Target, a bacterial RNA-binding S4 domain-containing protein: MRQTETRECWVDALPVTLQQFLKLADIVSSGGEAKWRIGEGEVRVNGAVELRRSRKLQAGDQVAVDGIAHVLLVSIGAAPEGVEDEPLDD

Starting binder, a nanobody of 126 residues: QVQLQESGGGLVQAGGSLRLSCAASGGYSSLKSMAWFRQAPGKAREFAAGIVIALGNTDYEDSVKGRFTISRDNAKNTMYLQMNSLKPEDTAVYYCAAVRTALLGLRFDESRVDYWGKGTQVTVSS

In silico complex, binder last:
């Protein structure tokens, strides 16, 4: 049985495409590698094989490659401690 | 702990060129965005050029666009700023900045920065 391993990838804005995500998470080193691995069915998004490299990901999406899950997390500002776009004290 | 060390600053005549370097140590693999900020005398430190490391996307402050080029060498954990056609208005302390979040908005203020270098002086004489 495979151990679950989850890694975090932080961005400050959306959209992030699946191809961009694979590069940002250091899963691939180039867009060409991303295209190839996605097209070969090696990449799952939230448990389902995804073949579209242009798929736009949402916050909290999990991208799994080679038995390792990577979660897309969005940071809103310098201190991502649950603060939304609204002022902290308001 | 990430440490950033700038070099390459100095005195140059208007129209001249300089290349700044920023060497990163102690955790380069955790860095997702890097940038150069500059602080002219009597002014706030402001963004000059930035790069999203894995994507290669870059952006520049309008006054330097076309004259400055940001780049990096992964084998040396080093970011560069090639500054051409320098003007007296480019006189500033230039700071290397690094961020563990990929800043896809292309520009960012200094509140987003996780690590700063100590700065290197660039002086452009008329």
């Amino acid at each position: 049985m495979r151990q679950t391993e989850t890694r975090e990838c932080w961005v400050d804005a959306l959209p992030v495409t699946l191809q961009q995500f694979l590069k940002l998470a250091d899963i691939v080193s180039s867009g060409g590698e991303a295209k190839w691995r996605i097209g070969e069915g090696e990449v799952r998004v939230n448990g389902a094989v995804e073949l579209r490299r242009s798929r736009k990901l949402q916050a909290g999406d999990q991208v799994a490659v080679d038995g390792i899950a990577h979660v897309l997390l969005v940071s809103i500002g310098a201190a991502p401690e649950g603060v939304e776009d609204e002022p902290l004290d308001d | 702990q990430v440490q950033l060390q700038e070099s390459g600053g100095g005195l140059v005549q208007a129209g001249g060129s300089l290349r700044l370097s920023c060497a990163a140590s102690g955790g380069y693999s955790s860095l997702k965005s890097m940038a150069w900020f500059r602080q002219a005398p009597g002014k706030a430190r402001e963004f000059a050029a930035g790069i999203v490391i894995a994507l290669g996307n870059t952006d520049y402050e309008d006054s330097v666009k076309g004259r400055f080029t940001i780049s990096r060498d992964n084998a040396k954990n080093t970011m560069y700023l090639q500054m051409n056609s320098l003007k007296p208005e480019d006189t500033a302390v230039y700071y290397c900045a690094a961020v563990r979040t990929a800043l896809l908005g292309l520009r960012f203020d200094e509140s987003r920065v996780d690590y700063w270098g100590k700065g290197t002086q660039v002086t452009v004489s008329s």

The site combines target strand residues W10, V11 and S75, helical residues Q20, K23, L24 and A25, and loop residues D12, A13, V16, D26, I76 and G77. At the start, the binder's CDR3 lies along W10 to D12, its CDR2 meets the helix, and its CDR1 reaches L24 and D26. Every structure and outcome here is computed, and none comes from a binding measurement.

Numbering runs sequentially along each chain rather than by an antibody scheme. All mutations are in the binder, and each round is compared with the template, the best design so far.

Round 1. Binder L103, in CDR3, rests against target D12. What does the polar substitution L103N do?

Result: A large predicted loss, and the template stays. The variant cannot be placed on the target with confidence. Asparagine is close to leucine in size, so the nonpolar surface of leucine probably matters, even beside an acidic residue.

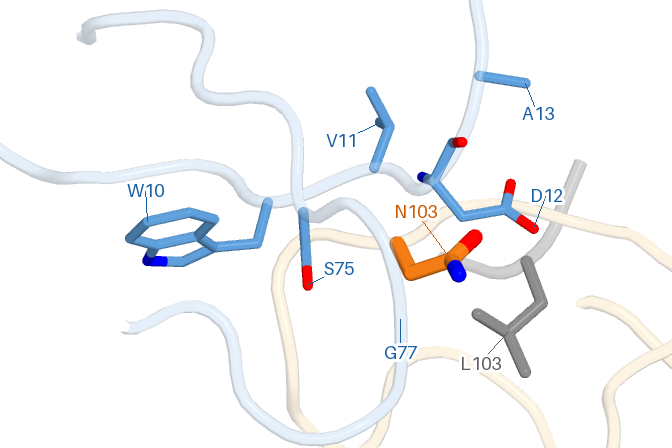
L103N near target W10 to A13 and S75, with the old side chain gray, the new one orange and target residues blue. Throughout, dashed lines are the polar contacts of just the one model drawn; the text counts only contacts that most of the models share.

Round 2. Binder A102 forms backbone hydrogen bonds with target W10 and D12 and contacts V11, while G105 only grazes D12. How does A102P/G105K fare?

Result: Predicted binding is much weaker, with no reliable bound structure, and both mutations are dropped. Proline lacks a backbone NH and could disrupt the pairing with the target strand, but the lysine may also be responsible.

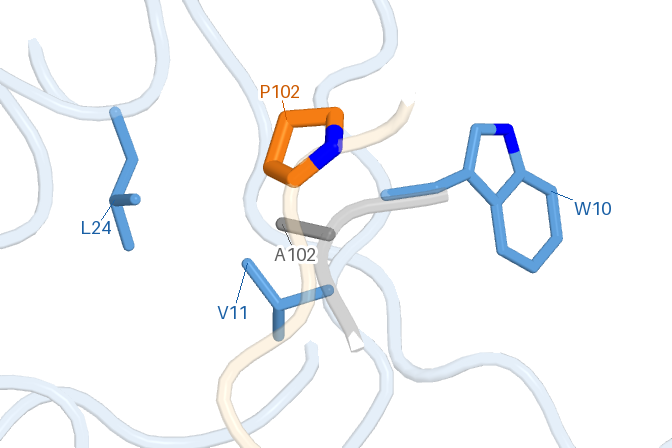
A102P with target W10, V11 and L24.

Round 3. Binder L106, in CDR3, has no lasting contact with the target. What happens when L106G removes its side chain?

Result: A large predicted gain, and L106G enters the template. The glycine makes no lasting contact either, so the contacts do not explain the change. It may let the loop adopt a backbone shape that better suits the site.

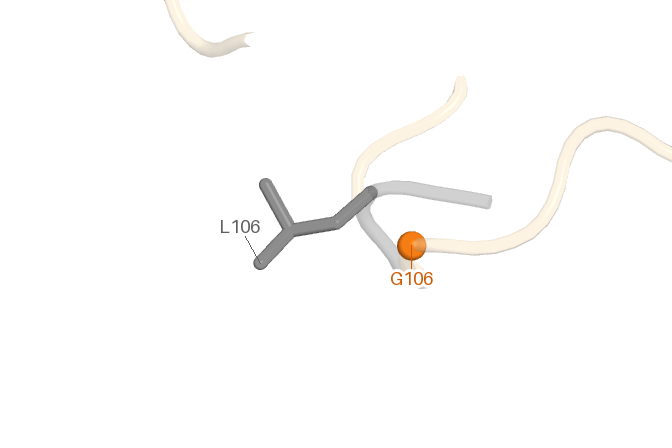
L106G, with no target residue near enough to be drawn.

Round 4. Binder S29, in CDR1, brushes target D26, and V99, in CDR3, has no persistent target contact. How does S29N/V99I compare?

Result: The pair is superior by the score, and both mutations join L106G in the template. Neither new residue stays in contact with the target. An indirect effect on loop shape is plausible, and the credit cannot be assigned to either one.

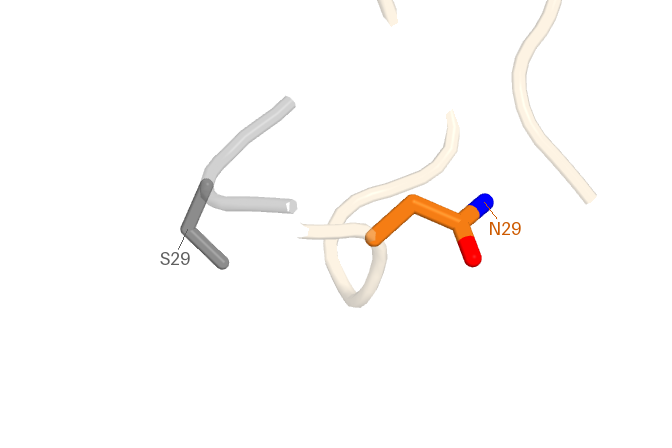
S29N, with no target residue within drawing range.

Round 5. Binder L55, in CDR2, lies against Q20, K23 and L24 of the target helix. What follows from the longer, charged side chain of L55R?

Result: The variant is far inferior by the score and has no dependable placement, so L55 stays. Arginine probably gives up a nonpolar fit against target L24 while bringing positive charge close to target K23.

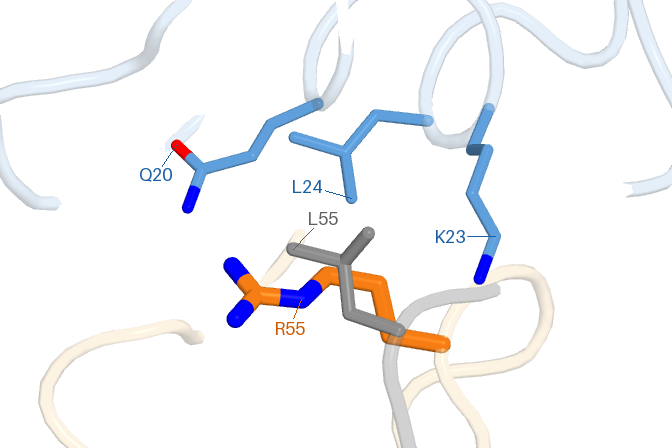
L55R with target Q20, K23 and L24.

Round 6. Binder L103 contacts target D12, while L104 touches V11 and hydrogen-bonds to D12 through its backbone. What is the effect of L103N/L104F?

Result: Predicted binding is far weaker, the binding mode is uncertain, and the pair is discarded. L103N alone produced a similar loss in round 1. The phenylalanine does not rescue it, but its own effect cannot be read here.

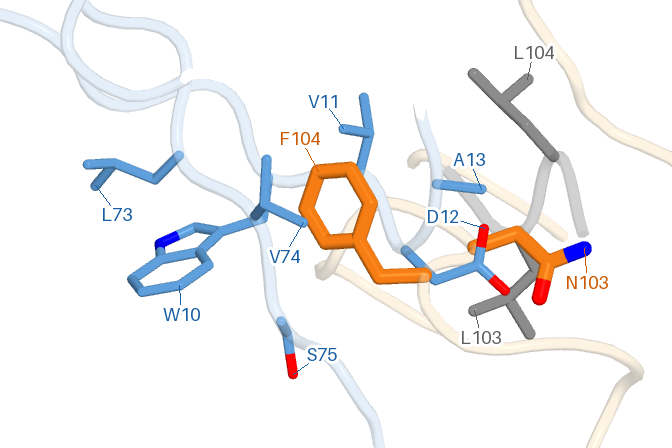
L103N/L104F with target W10 to A13 and L73 to S75.

Round 7. Binder R107, in CDR3, makes only glancing contact with target D12. What does removing its charge with R107N do?

Result: The prediction is essentially unchanged, and the template keeps arginine. Asparagine skims target D12 in the same way, which suggests that this peripheral positive charge contributes little.

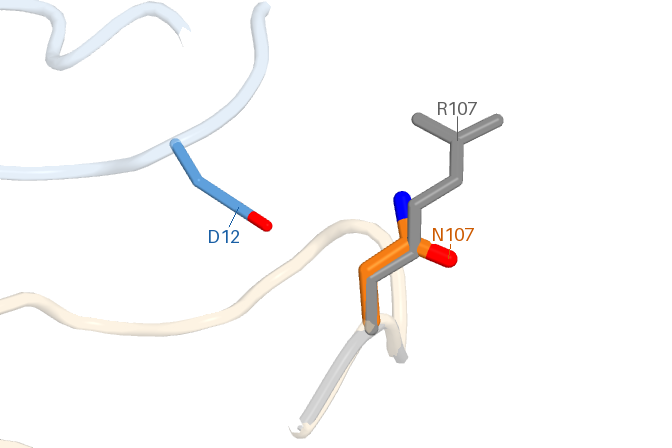
R107N with target D12.

Round 8. Binder T101, in CDR3, sits against target W10, V11 and D12. How does T101V, which swaps a hydroxyl for a methyl, perform?

Result: It is level with the template by the score and is not adopted. Valine keeps those contacts and also reaches target S75. The branched shape that the two residues share appears to matter more than the hydroxyl.

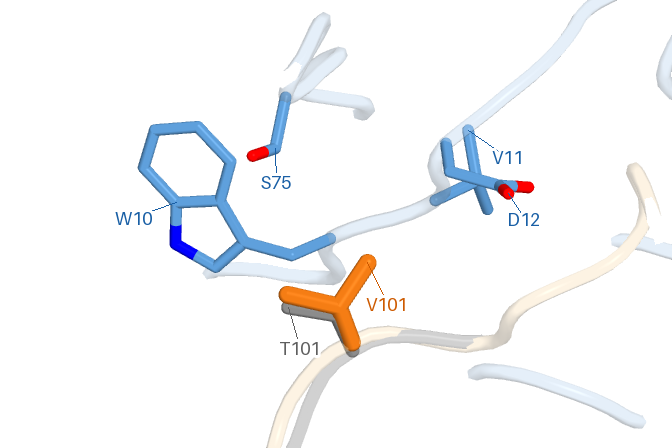
T101V with target W10, V11, D12 and S75.

Round 9. Binder L104 puts its side chain against target V11 and bonds to D12 through its backbone. What comes of shifting the branch point with L104I?

Result: There is no clear predicted change, so leucine remains. Isoleucine preserves the backbone hydrogen bond and contacts target A13 in place of V11. One small nonpolar contact seems to substitute for another.

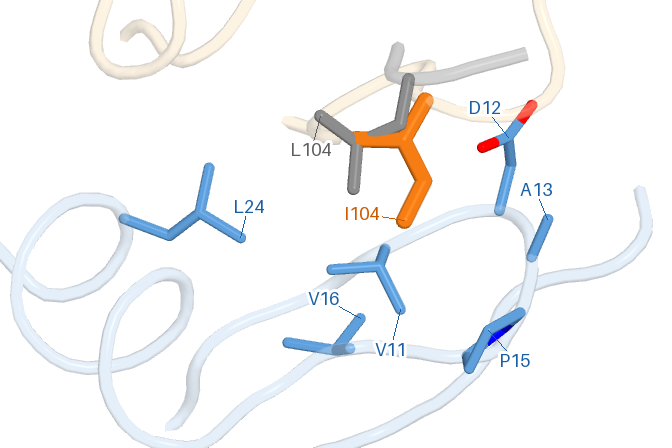
L104I with target V11, D12, A13, V16 and L24.

Round 10. Binder A102 pairs with the backbone of target W10 and D12 and touches V11. In the template, binder R112, also in CDR3, hydrogen-bonds to target S75, including its backbone, and leans on G77. What does A102D/R112Q do?

Result: The predicted loss is large, no trustworthy complex emerges, and neither mutation is kept. Aspartate would put a negative charge beside target V11 and near D12, and the shorter glutamine may fall short of S75. Either could account for the outcome.

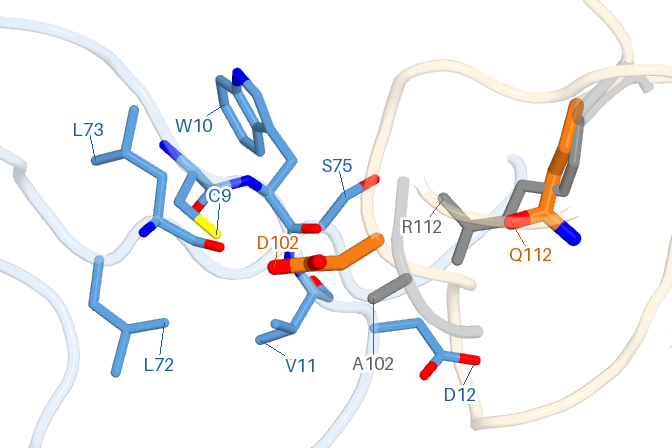
A102D/R112Q with target C9 to D12, L72, L73 and S75.

Round 11. Binder A54, in CDR2, contacts target K23 and L24, and L104 contacts V11 while its backbone bonds to D12. How do the larger side chains of A54M/L104F fare?

Result: The pair is far inferior by the score and is set aside. Methionine touches target K23 but loses L24. Phenylalanine keeps the backbone bond to D12 but trades V11 for Q20, and binder A102 now meets target L24. The added bulk seems to rearrange the fit, though neither mutation is tested alone.

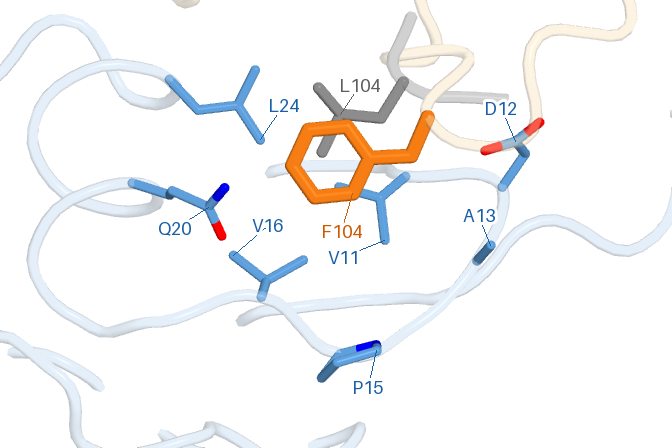
L104F with target V11, D12, A13, Q20 and L24.

Round 12. Binder L103 lies against the acidic target D12. What happens with a positive charge there, in L103K?

Result: Predicted binding is much weaker, and leucine is retained. Lysine does keep the contact and forms a salt bridge with target D12. As with asparagine, losing the branched nonpolar side chain probably costs more than a polar interaction returns, especially if the charges are exposed to water.

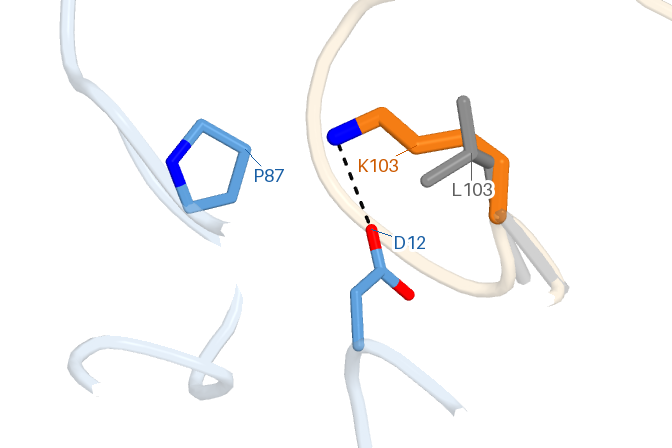
L103K with target D12 and P87.

Round 13. Binder L104 engages target V11 and D12, and R112 engages S75 and G77. How does L104Y/R112L compare with the template?

Result: It brings a large predicted loss and no credible docked arrangement, so the template is unchanged. Leucine cannot make the side-chain hydrogen bonds of arginine, and tyrosine may be too bulky beside target V11. The two effects cannot be separated.

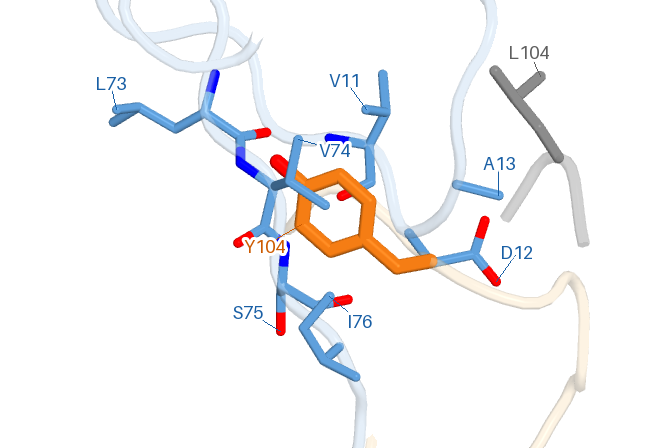
L104Y with target V11 to A13 and L73 to I76.

Round 14. Binder K32, in CDR1, hydrogen-bonds to the backbone of target L24; in the starting design it also formed a salt bridge with D26. What does the nonpolar K32I do?

Result: Predicted binding becomes far weaker, with the binder's position unresolved, and K32 stays. Isoleucine has neither the reach nor the amino group to bond to the target's backbone carbonyl, which probably removes an anchor at the end of the helix.

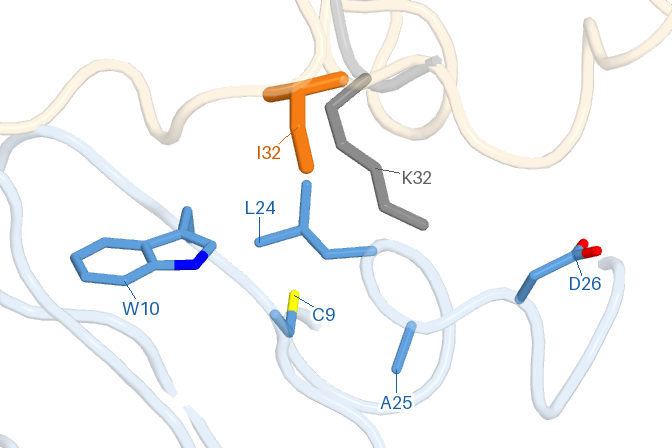
K32I with target W10, L24, A25 and D26.

Round 15. In the current template, binder G105 makes a backbone hydrogen bond to target D12. What is the effect of adding an acidic side chain with G105E?

Result: The variant is inferior by the score and is not carried forward. Glutamate keeps the backbone bond and adds contact with target D12 and A13. Repulsion between its carboxylate and that of D12 likely outweighs the extra contact.

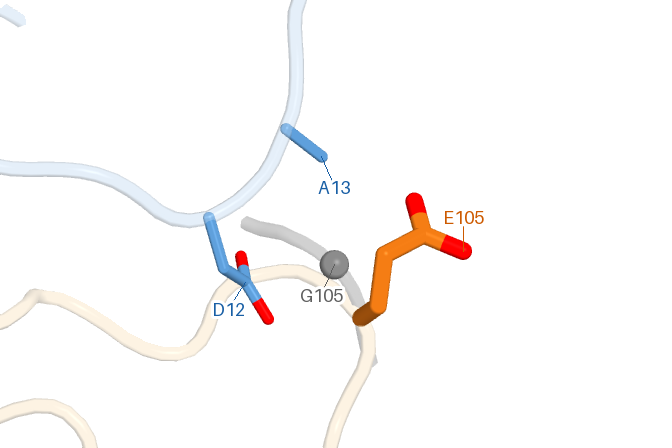
G105E with target D12 and A13.

Round 16. Binder G105 again starts with only its backbone bond to target D12. What does the small polar side chain of G105S do?

Result: A predicted gain, and G105S becomes part of the template. Serine retains the backbone bond and adds a side-chain hydrogen bond to target D12. A short, neutral donor appears to suit the aspartate where the longer, like-charged glutamate does not.

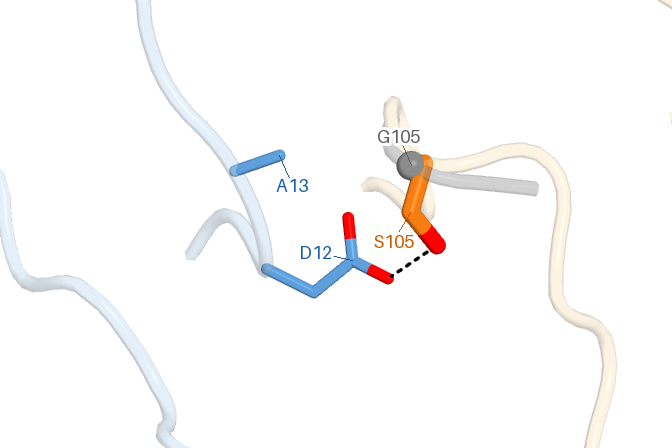
G105S with target D12 and A13.

Round 17. Binder L103 still rests against target D12. How does the polar ring of L103H perform?

Result: The variant is far inferior by the score and cannot be confidently positioned, so it is rejected. Histidine joins asparagine and lysine in suggesting that this position needs the shape and nonpolar character of leucine, though its modest contact with the target does not fully explain the sensitivity.

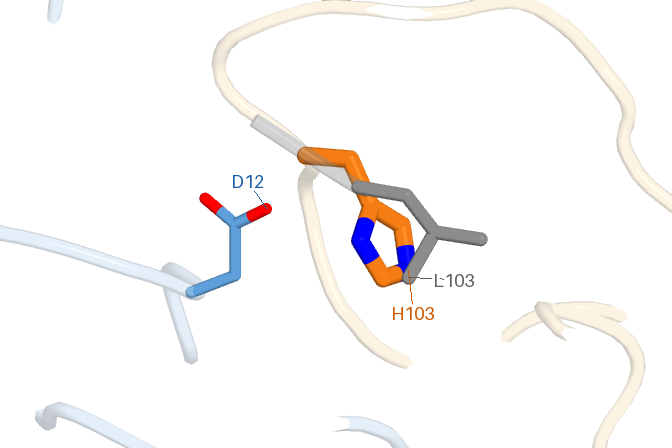
L103H with target D12.

The best design is the template from round 16, carrying S29N/V99I/G105S/L106G. It is far superior to the start by the score, and its interface is modelled with confidence.

Final sequence: QVQLQESGGGLVQAGGSLRLSCAASGGYNSLKSMAWFRQAPGKAREFAAGIVIALGNTDYEDSVKGRFTISRDNAKNTMYLQMNSLKPEDTAVYYCAAIRTALLSGRFDESRVDYWGKGTQVTVSS

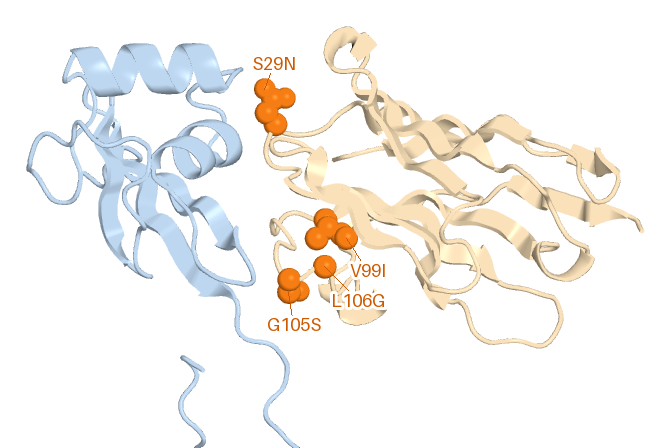
The whole final complex, with the target pale blue, the binder pale orange and side chains that differ from the start as orange spheres.

For this target, the predictions favor a CDR3 that pairs its backbone with target W10 and D12. Along that stretch, the binder is best served by threonine or valine at 101, leucine at 103, leucine or isoleucine at 104, and a small hydrogen-bond donor, serine, at 105. Alanine at 102 and arginine at 112, which bonds to target S75, are worth retaining, although both are only changed in pairs. Just off the interface, glycine is strongly favored over leucine at 106, N29 and I99 are favored together, and the charge at 107 seems dispensable.

At the target helix, the predictions favor binder L55 against Q20, K23 and L24, with the small A54 beside it and K32 reaching the backbone of target L24. They argue against polar or charged residues at binder 103, even one that forms a salt bridge, and against arginine at 55, isoleucine at 32 and glutamate at 105. Aromatic rings at 104 and added bulk at 54 appear only in pairs with large predicted losses, so they call for caution.